Scientist: How does a small helical binder hold a helical surface where greasy side chains lie beside charged ones? It has to cover the former without stranding the latter away from water. The target is a CZB domain-containing protein from Pseudomonas, possibly just one domain: MAQSFSRTTETAVEAMERLHRLAGNMRQGIESSSFRAGIELANLDELSLKFVVYNHVLDASRQQAPNLPDERECRFGRWYYGEANRGMHKQDHFRQIERPHIVVHEQGQQAIQAFSRQALDETLACLGRMEEANLEVMRIVAYVVQEQEAARSCNEFA

The starting minibinder is: MMSRLEFLKKALPRTKKVAPAQLPILAFIDTDAETVEEIIDLFLKYMEAAVKEEEKKEKKEKKK

A model of the two together, with the target as the first chain:
């Protein structure tokens, strides 16, 4: 039913297509810089989760809950738990990323479950907790990036 | 029970506050912040359009 799509649905499809293209381009460039990948992938994951929920709210014909990746299957999770970062899990701030990142995925899943029950007040609360947790992930990753850049500069002078 | 319109009207201002907070962090790590800003702007326009569409639906229901 292409004629049932609204202007809002067409805008959402366009935004999703641009997001996918951007993520693909950034993945090719990011494979050589693990920390920059982390922040961008967390942002893309949050936007993707929010798009999925809002698409369900706007498209009343949709009845099946979307299948979201868990915290180890998403692009950020593959980076965070990946081989390139194994040594970083010894660093306190890097370890601190794990809990809020798990919360992002837990609250995203709970938002979808609440939406399937038409509990929109609960859906909104879950999305809020998801957003707050994602900001915490980004702030911690930024601290880790600053620490790595400072350590690199210090070693280069020594 | 929260209506769809009430849900969207509460979600939009929060997203307008939270999404731009990401841009300074992205600029710090030398990411293409202009492209990400454009995607965030499209997402916000999507949410604004959703509010307007839901308002139109409620006006039609009141007239009936």
């Amino acid at each position: 039913m292409a004629q049932s799509f609204s202007r809002t649905t067409e805008t959402a499809v366009e935004a999703m297509e641009r997001l996918h293209r951007l993520a693909g381009n950034m993945r090719q460039g990011i494979e050589s810089s693990s920390f920059r990948a982390g922040i961008e992938l967390a942002n893309l994951d949050e936007l993707s989760l929010k798009f999925v929920v809002y698409n369900h709210v706007l498209d009343a014909s949709r009845q099946q809950a979307p299948n979201l990746p868990d915290e180890r299957e998403c692009r950020f999770g593959r980076w965070y738990y990946g081989e390139a970062n194994r040594g970083m899990h010894k660093q306190d701030h890097f370890r601190q990323i794990e809990r809020p990142h798990i919360v992002v995925h837990e609250q995203g899943q709970q938002a979808i479950q609440a939406f399937s029950r038409q509990a929109l007040d609960e859906t909104l609360a879950c999305l809020g907790r998801m957003e707050e947790a994602n900001l915490e992930v980004m702030r911690i990753v930024a601290y880790v990036v600053q620490e790595q850049e400072a350590a690199r500069s210090c070693n280069e002078f020594a | 029970m929260m209506s769809r319109l009430e849900f969207l009207k509460k979600a939009l201002p929060r997203t307008k506050k939270v999404a731009p907070a990401q841009l300074p962090i992205l600029a710090f790590i030398d990411t293409d912040a202009e492209t990400v800003e454009e995607i965030i702007d499209l997402f916000l326009k999507y949410m604004e359009a959703a509010v307007k569409e839901e308002e139109k639906k409620e006006k039609k229901e009141k007239k009936k």

Colleague: Every structure and binding outcome here is computed rather than measured. Each step mutates the parent sequence, meaning the best design so far.

Scientist: How does p.Arg14Tyr/p.Phe43Asp, one mutation in each binder helix, affect the bound state?

Colleague: It is predicted to be destabilised. In the parent, Arg14 hydrogen-bonds to the target's Leu124 backbone, and Phe43 rests against target Phe51 and Tyr54. The variant has no reliable placement. A carboxylate probably suits those rings poorly, but either mutation could be responsible.

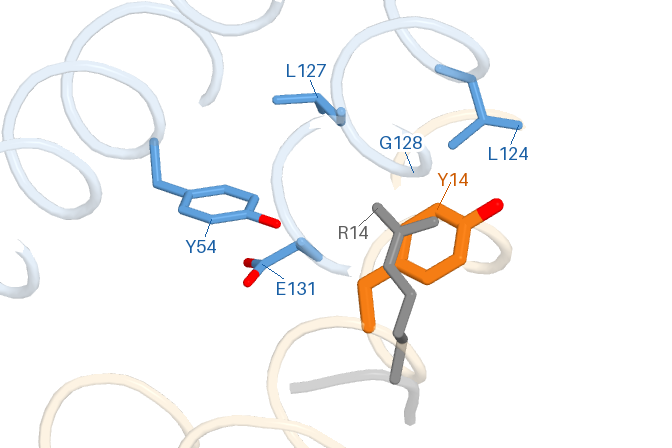
The p.Arg14Tyr site, with the old side chain gray, the new one orange, and target residues including Leu124 and Gly128 blue. Dashes in these pictures mark polar contacts in a single prediction; the discussion ignores those that don't recur across predictions.

Scientist: How does p.Met1Ala/p.Asp32Thr, at the N-terminus and in the loop between the helices, affect the favourability of binding?

Colleague: Predicted favourability goes down. Neither original residue has a steady target partner, so the contacts don't explain why the pose becomes uncertain.

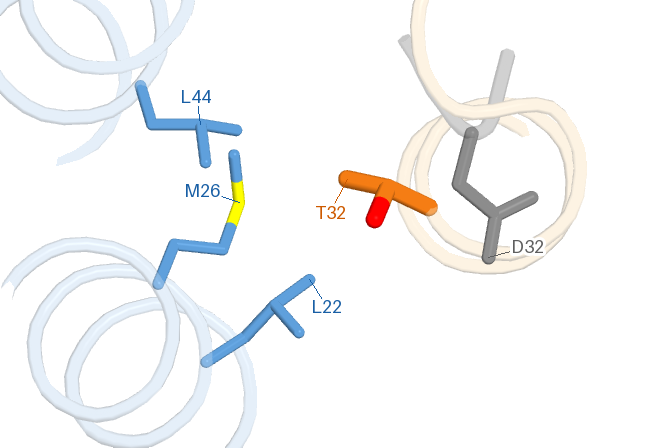
The p.Asp32Thr site with target Leu22, Met26 and Leu44.

Scientist: In the first helix, p.Ala21Ile would impair recognition. True?

Colleague: Not true; predicted recognition improves. Alanine only grazes target Leu135, whereas isoleucine packs against it, plausibly burying more hydrophobic surface. Binder Ile29 also gains contact with target Ala142. The mutation joins the parent sequence.

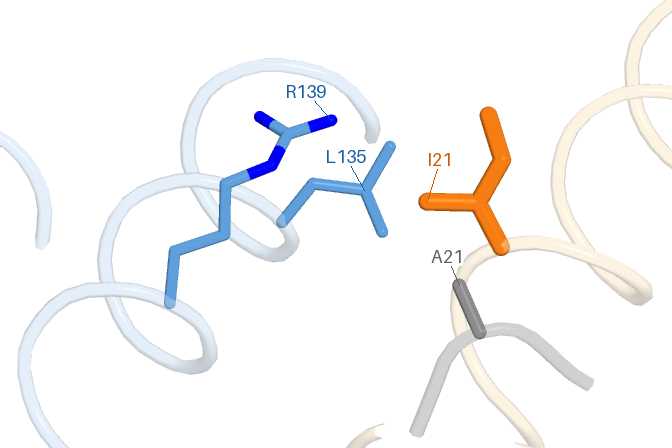
The p.Ala21Ile site with target Leu135 and Arg139.

Scientist: What does p.Asp32Arg in the loop do to the bound state?

Colleague: It is strongly destabilised in the model. Aspartate brushes target Leu22, while arginine lies against target Met26 and Ile30. Binder Arg4 and Lys56 lose their respective contacts with target Ala60 and Met1, so the new packing may come at a cost elsewhere.

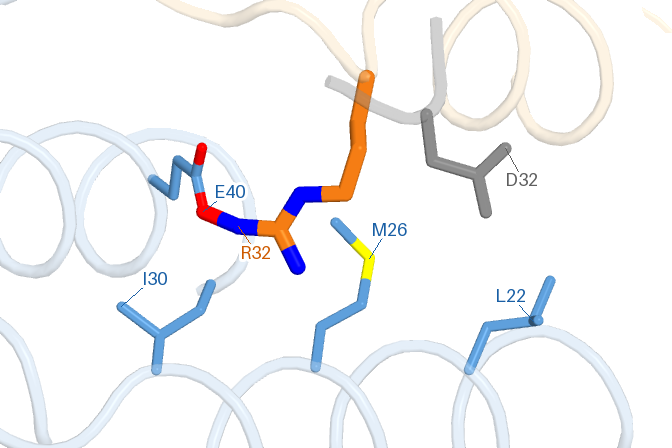
The p.Asp32Arg site with target Leu22, Met26, Ile30 and Glu40.

Scientist: How does favourability respond to p.Asp30Ser/p.Lys56Glu, in the loop and second helix?

Colleague: It is predicted to rise, and both mutations are kept. Asp30 sits near the like charge of target Glu40; serine hydrogen-bonds to it instead. Binder Thr31 also gains a hydrogen bond to Glu40, and binder Thr15 to target Tyr54, while position 56 lets go of target Met1. Relieved repulsion is a likely reason, though the two mutations aren't separated.

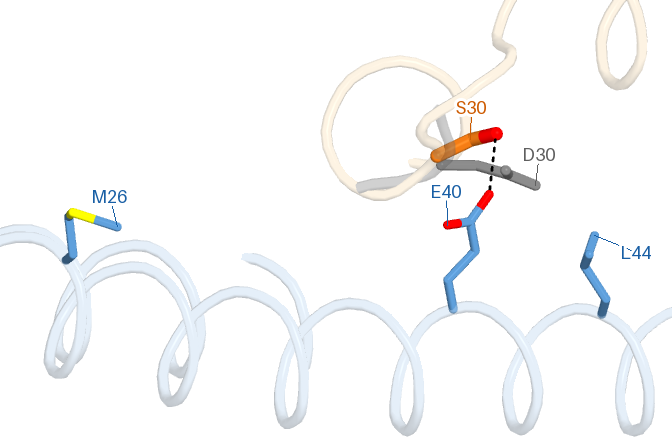
The p.Asp30Ser site with target Met26, Glu40 and Leu44.

Scientist: Would p.Met2His/p.Phe7Tyr, in the N-terminal tail and first helix, impair recognition?

Colleague: Yes, severely, by prediction. Met2 covers target Leu120 and Asp121, and Phe7 nestles among target Val57, Leu120, Thr123, Leu124 and Leu127. No dependable pose remains. Both replacements add polarity to a mostly greasy patch, which may be the trouble.

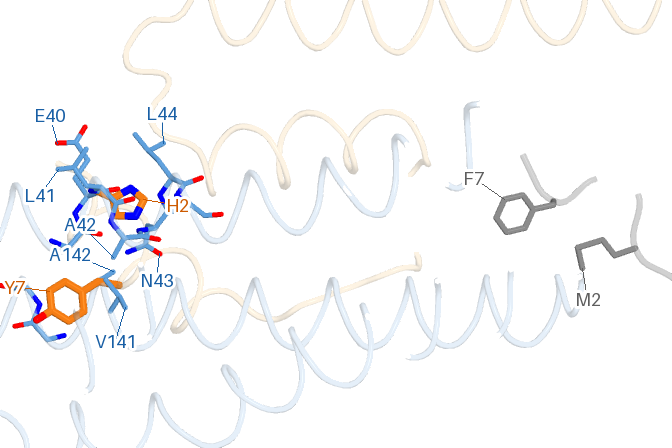
The p.Met2His/p.Phe7Tyr variant laid onto the parent's pose, with target residues including Glu40, Leu44 and Val141.

Scientist: And the bound state with p.Met2Lys alone?

Colleague: It is modelled as less stable. Lysine gives up target Asp121 and hardly reaches Leu120. Binder Met1 takes over both contacts, apparently without making up the loss.

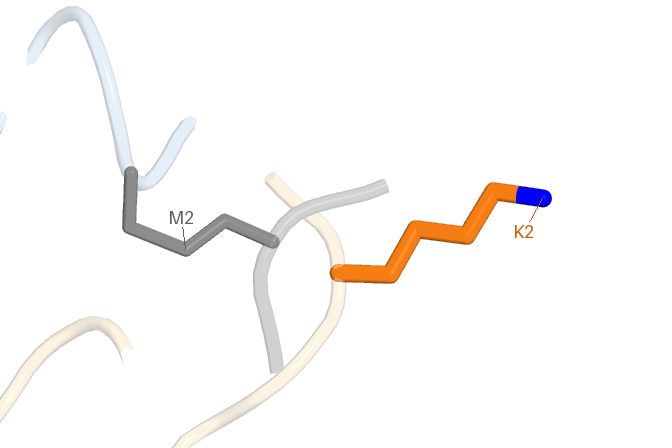
The p.Met2Lys site, with the parent laid onto the new pose and no target residue near enough to draw.

Scientist: What happens to favourability with p.Ser30Met in the loop?

Colleague: It drops sharply in the prediction. Methionine lacks the hydroxyl that can bond to target Glu40, and its bulk may not fit. Without a trustworthy pose, that remains inference.

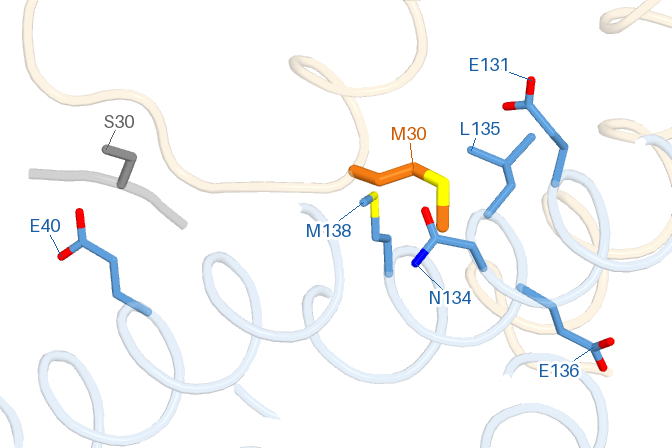
The p.Ser30Met variant laid onto the parent's pose, with target residues including Glu40, Leu135 and Met138.

Scientist: Next door, p.Thr31Pro would impair recognition. True?

Colleague: True, as computed. Thr31 bonds to target Glu40 through both backbone and side chain. Proline, with neither an amide hydrogen nor a hydroxyl, leans on target Met26 instead. Binder Ser30 loses its Glu40 bond too, suggesting this polar network matters.

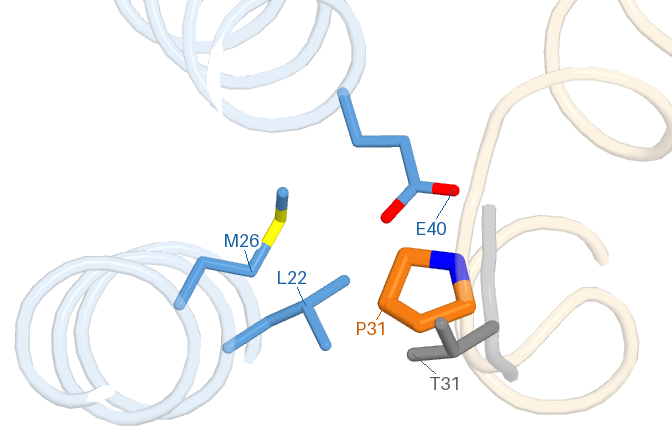
The p.Thr31Pro site, parent laid onto the new pose, with target Leu22, Met26 and Glu40.

Scientist: How would you characterise the bound state after p.Phe43Val in the second helix?

Colleague: Greatly destabilised, the prediction says. Valine keeps target Phe51 but misses Tyr54, and binder Tyr46 loses its hydrogen bond to target Asn55. Spanning both rings seems to need a large side chain.

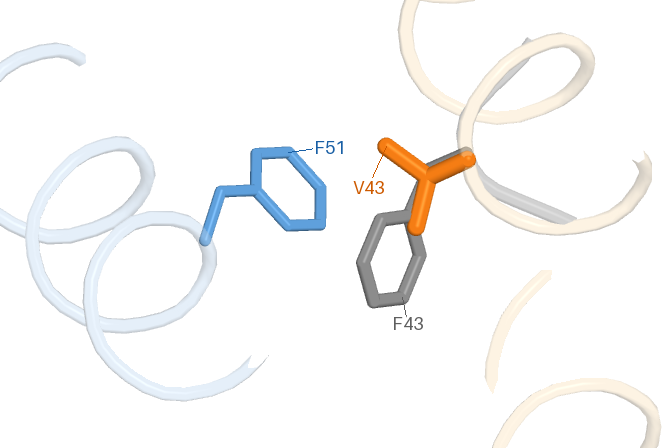
The p.Phe43Val site, parent laid onto the new pose, with target Phe51.

Scientist: How does p.Ala11Gly in the first helix change favourability?

Colleague: It is expected to fall. Both residues merely skim target Leu124, so direct contacts explain little. Binder Thr15 loses its bond to target Tyr54, and glycine may loosen the helix.

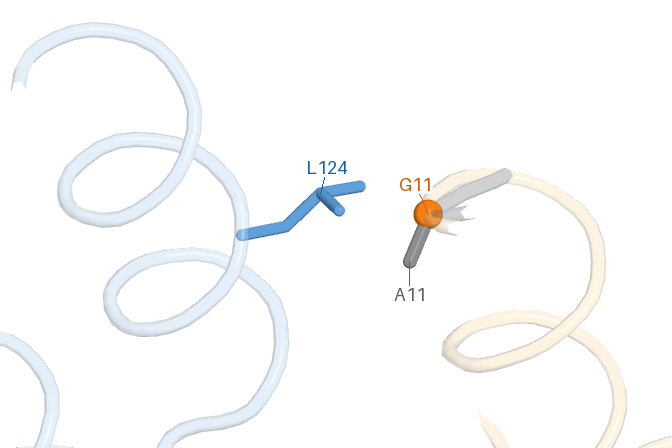
The p.Ala11Gly site, parent laid onto the new pose, with target Leu124.

Scientist: Would p.Phe7Asp in that helix impair recognition?

Colleague: Yes, predicted recognition suffers badly, and no convincing pose emerges. Removing the ring from among target Val57, Leu120, Leu124 and Leu127 presumably leaves a gap, along with a charge that is costly to bury.

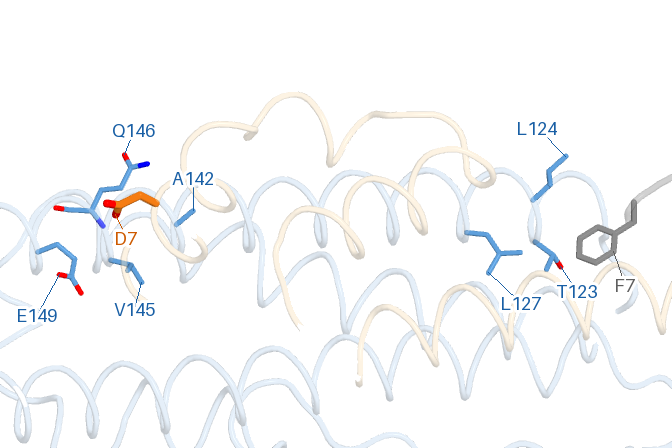
The p.Phe7Asp variant laid onto the parent's pose, with target residues including Thr123, Leu124 and Leu127.

Scientist: How does the bound state fare with p.Thr31Ile/p.Met47Leu, in the loop and second helix?

Colleague: It is computed to be far less stable. Ile31 keeps the backbone bond to target Glu40 and reaches target Met26 and Ile30, but loses the side-chain bond. Leu47 retains target Leu58 while dropping Tyr54. Either loss could matter.

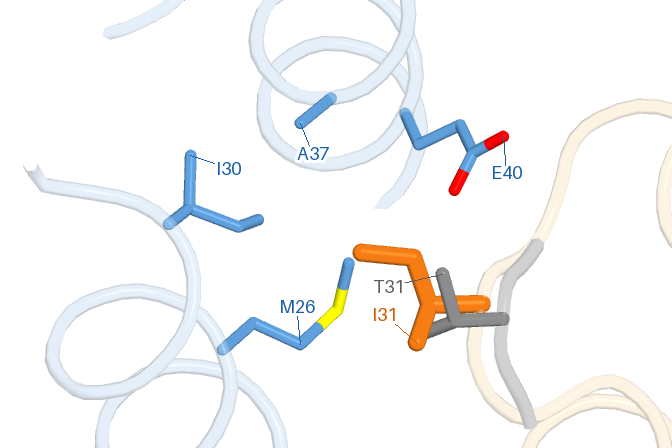
The p.Thr31Ile site, parent laid onto the new pose, with target Met26, Ile30, Ala37 and Glu40.

Scientist: And favourability with p.Arg4Glu, early in the first helix?

Colleague: It falls steeply in the model. Arg4 hydrogen-bonds to the backbone of target Val57 and Leu58, at a helix end, and touches Ala60. Glutamate cannot donate such bonds, which may be why the variant finds no settled position.

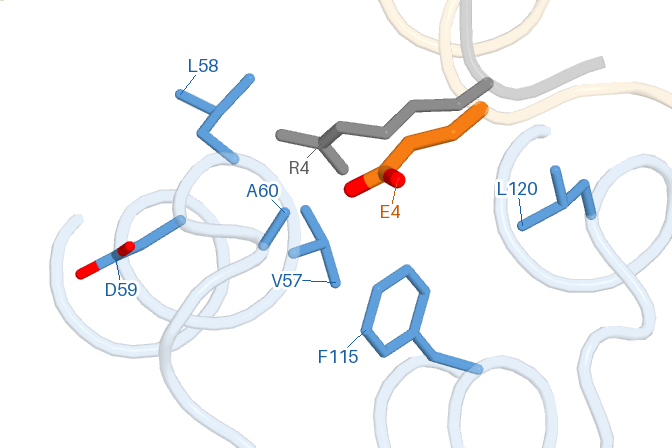
The p.Arg4Glu variant laid onto the parent's pose, with target residues including Val57, Leu58, Asp59 and Ala60.

Scientist: In the same helix, p.Ala11Leu would impair recognition. True?

Colleague: Not true; predicted recognition improves greatly, and the mutation is kept. Where alanine scarcely meets target Leu124, leucine presses against Tyr54, Leu124 and Leu127. Filling that hydrophobic space appears to outweigh binder Thr15's lost hydrogen bonds to target Tyr54 and Glu131.

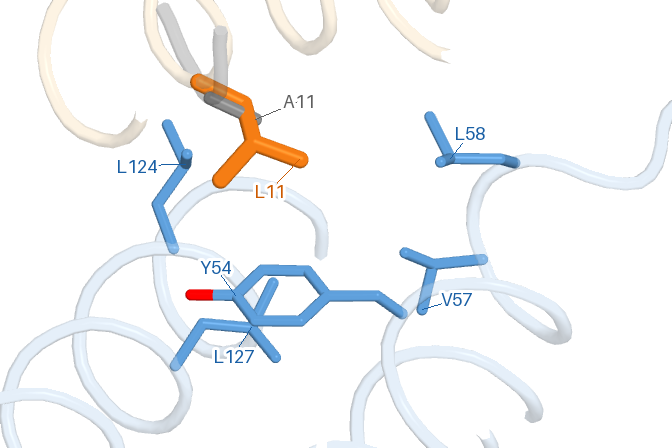
The p.Ala11Leu site with target residues including Tyr54, Leu124 and Leu127.

Scientist: What does p.Leu26Arg/p.Asp32His, in the first helix and loop, do to the bound state?

Colleague: It is predicted to be heavily destabilised. In the parent, Leu26 sits against target Met138, and Asp32 just grazes target Glu40. Trading hydrophobic packing for a charge may hurt, but the variant's pose is uncertain and histidine could contribute.

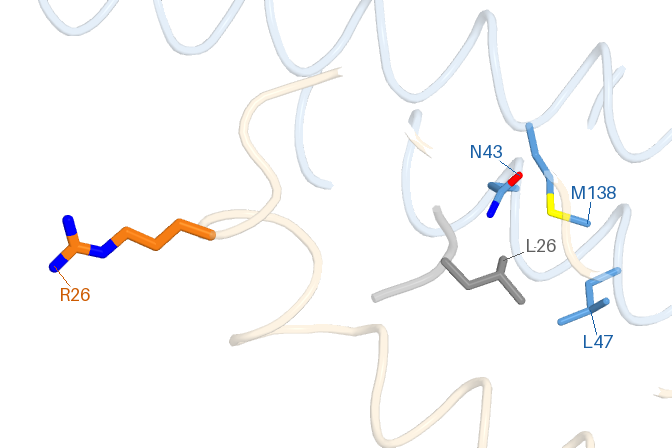
The p.Leu26Arg site, variant laid onto the parent's pose, with target Asn43, Leu47 and Met138.

Scientist: Which design comes out best overall?

Colleague: The one carrying p.Ala11Leu/p.Ala21Ile/p.Asp30Ser/p.Lys56Glu. It has a confidently modelled interface and is predicted to bind far better than the start: MMSRLEFLKKLLPRTKKVAPIQLPILAFISTDAETVEEIIDLFLKYMEAAVKEEEEKEKKEKKK

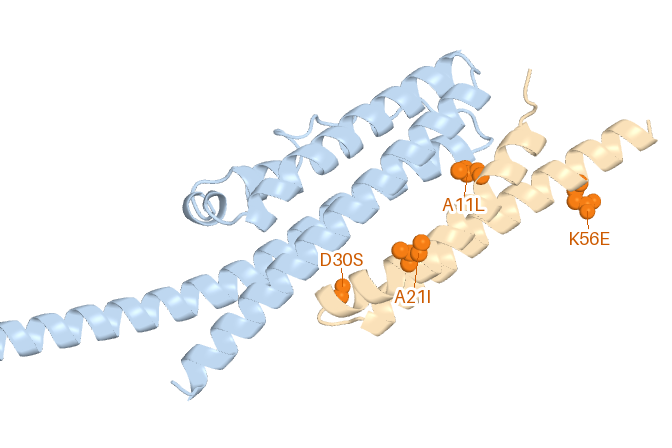
The whole final complex, target pale blue and binder pale orange, with side chains that differ from the start as orange spheres.

Scientist: So what does this target want from a binder?

Colleague: The predictions favour large hydrophobic side chains: binder Phe7 and Leu11 against target Leu124 and Leu127, Met2 on target Leu120, Ile21 on target Leu135, and Phe43 across target Phe51 and Tyr54.

They also favour hydrogen-bond donors: binder Arg4 for the target's Val57 and Leu58 backbone, and Thr31 for target Glu40. A small, neutral, polar residue seems to suit binder position 30, although serine's own bond to Glu40 isn't evident in the final model.

They argue against shrinking the hydrophobic anchors or giving them a charge, and against stripping donors from the loop. Reaching from that loop toward target Met26 adds contact, yet each variant that does so is predicted to bind worse.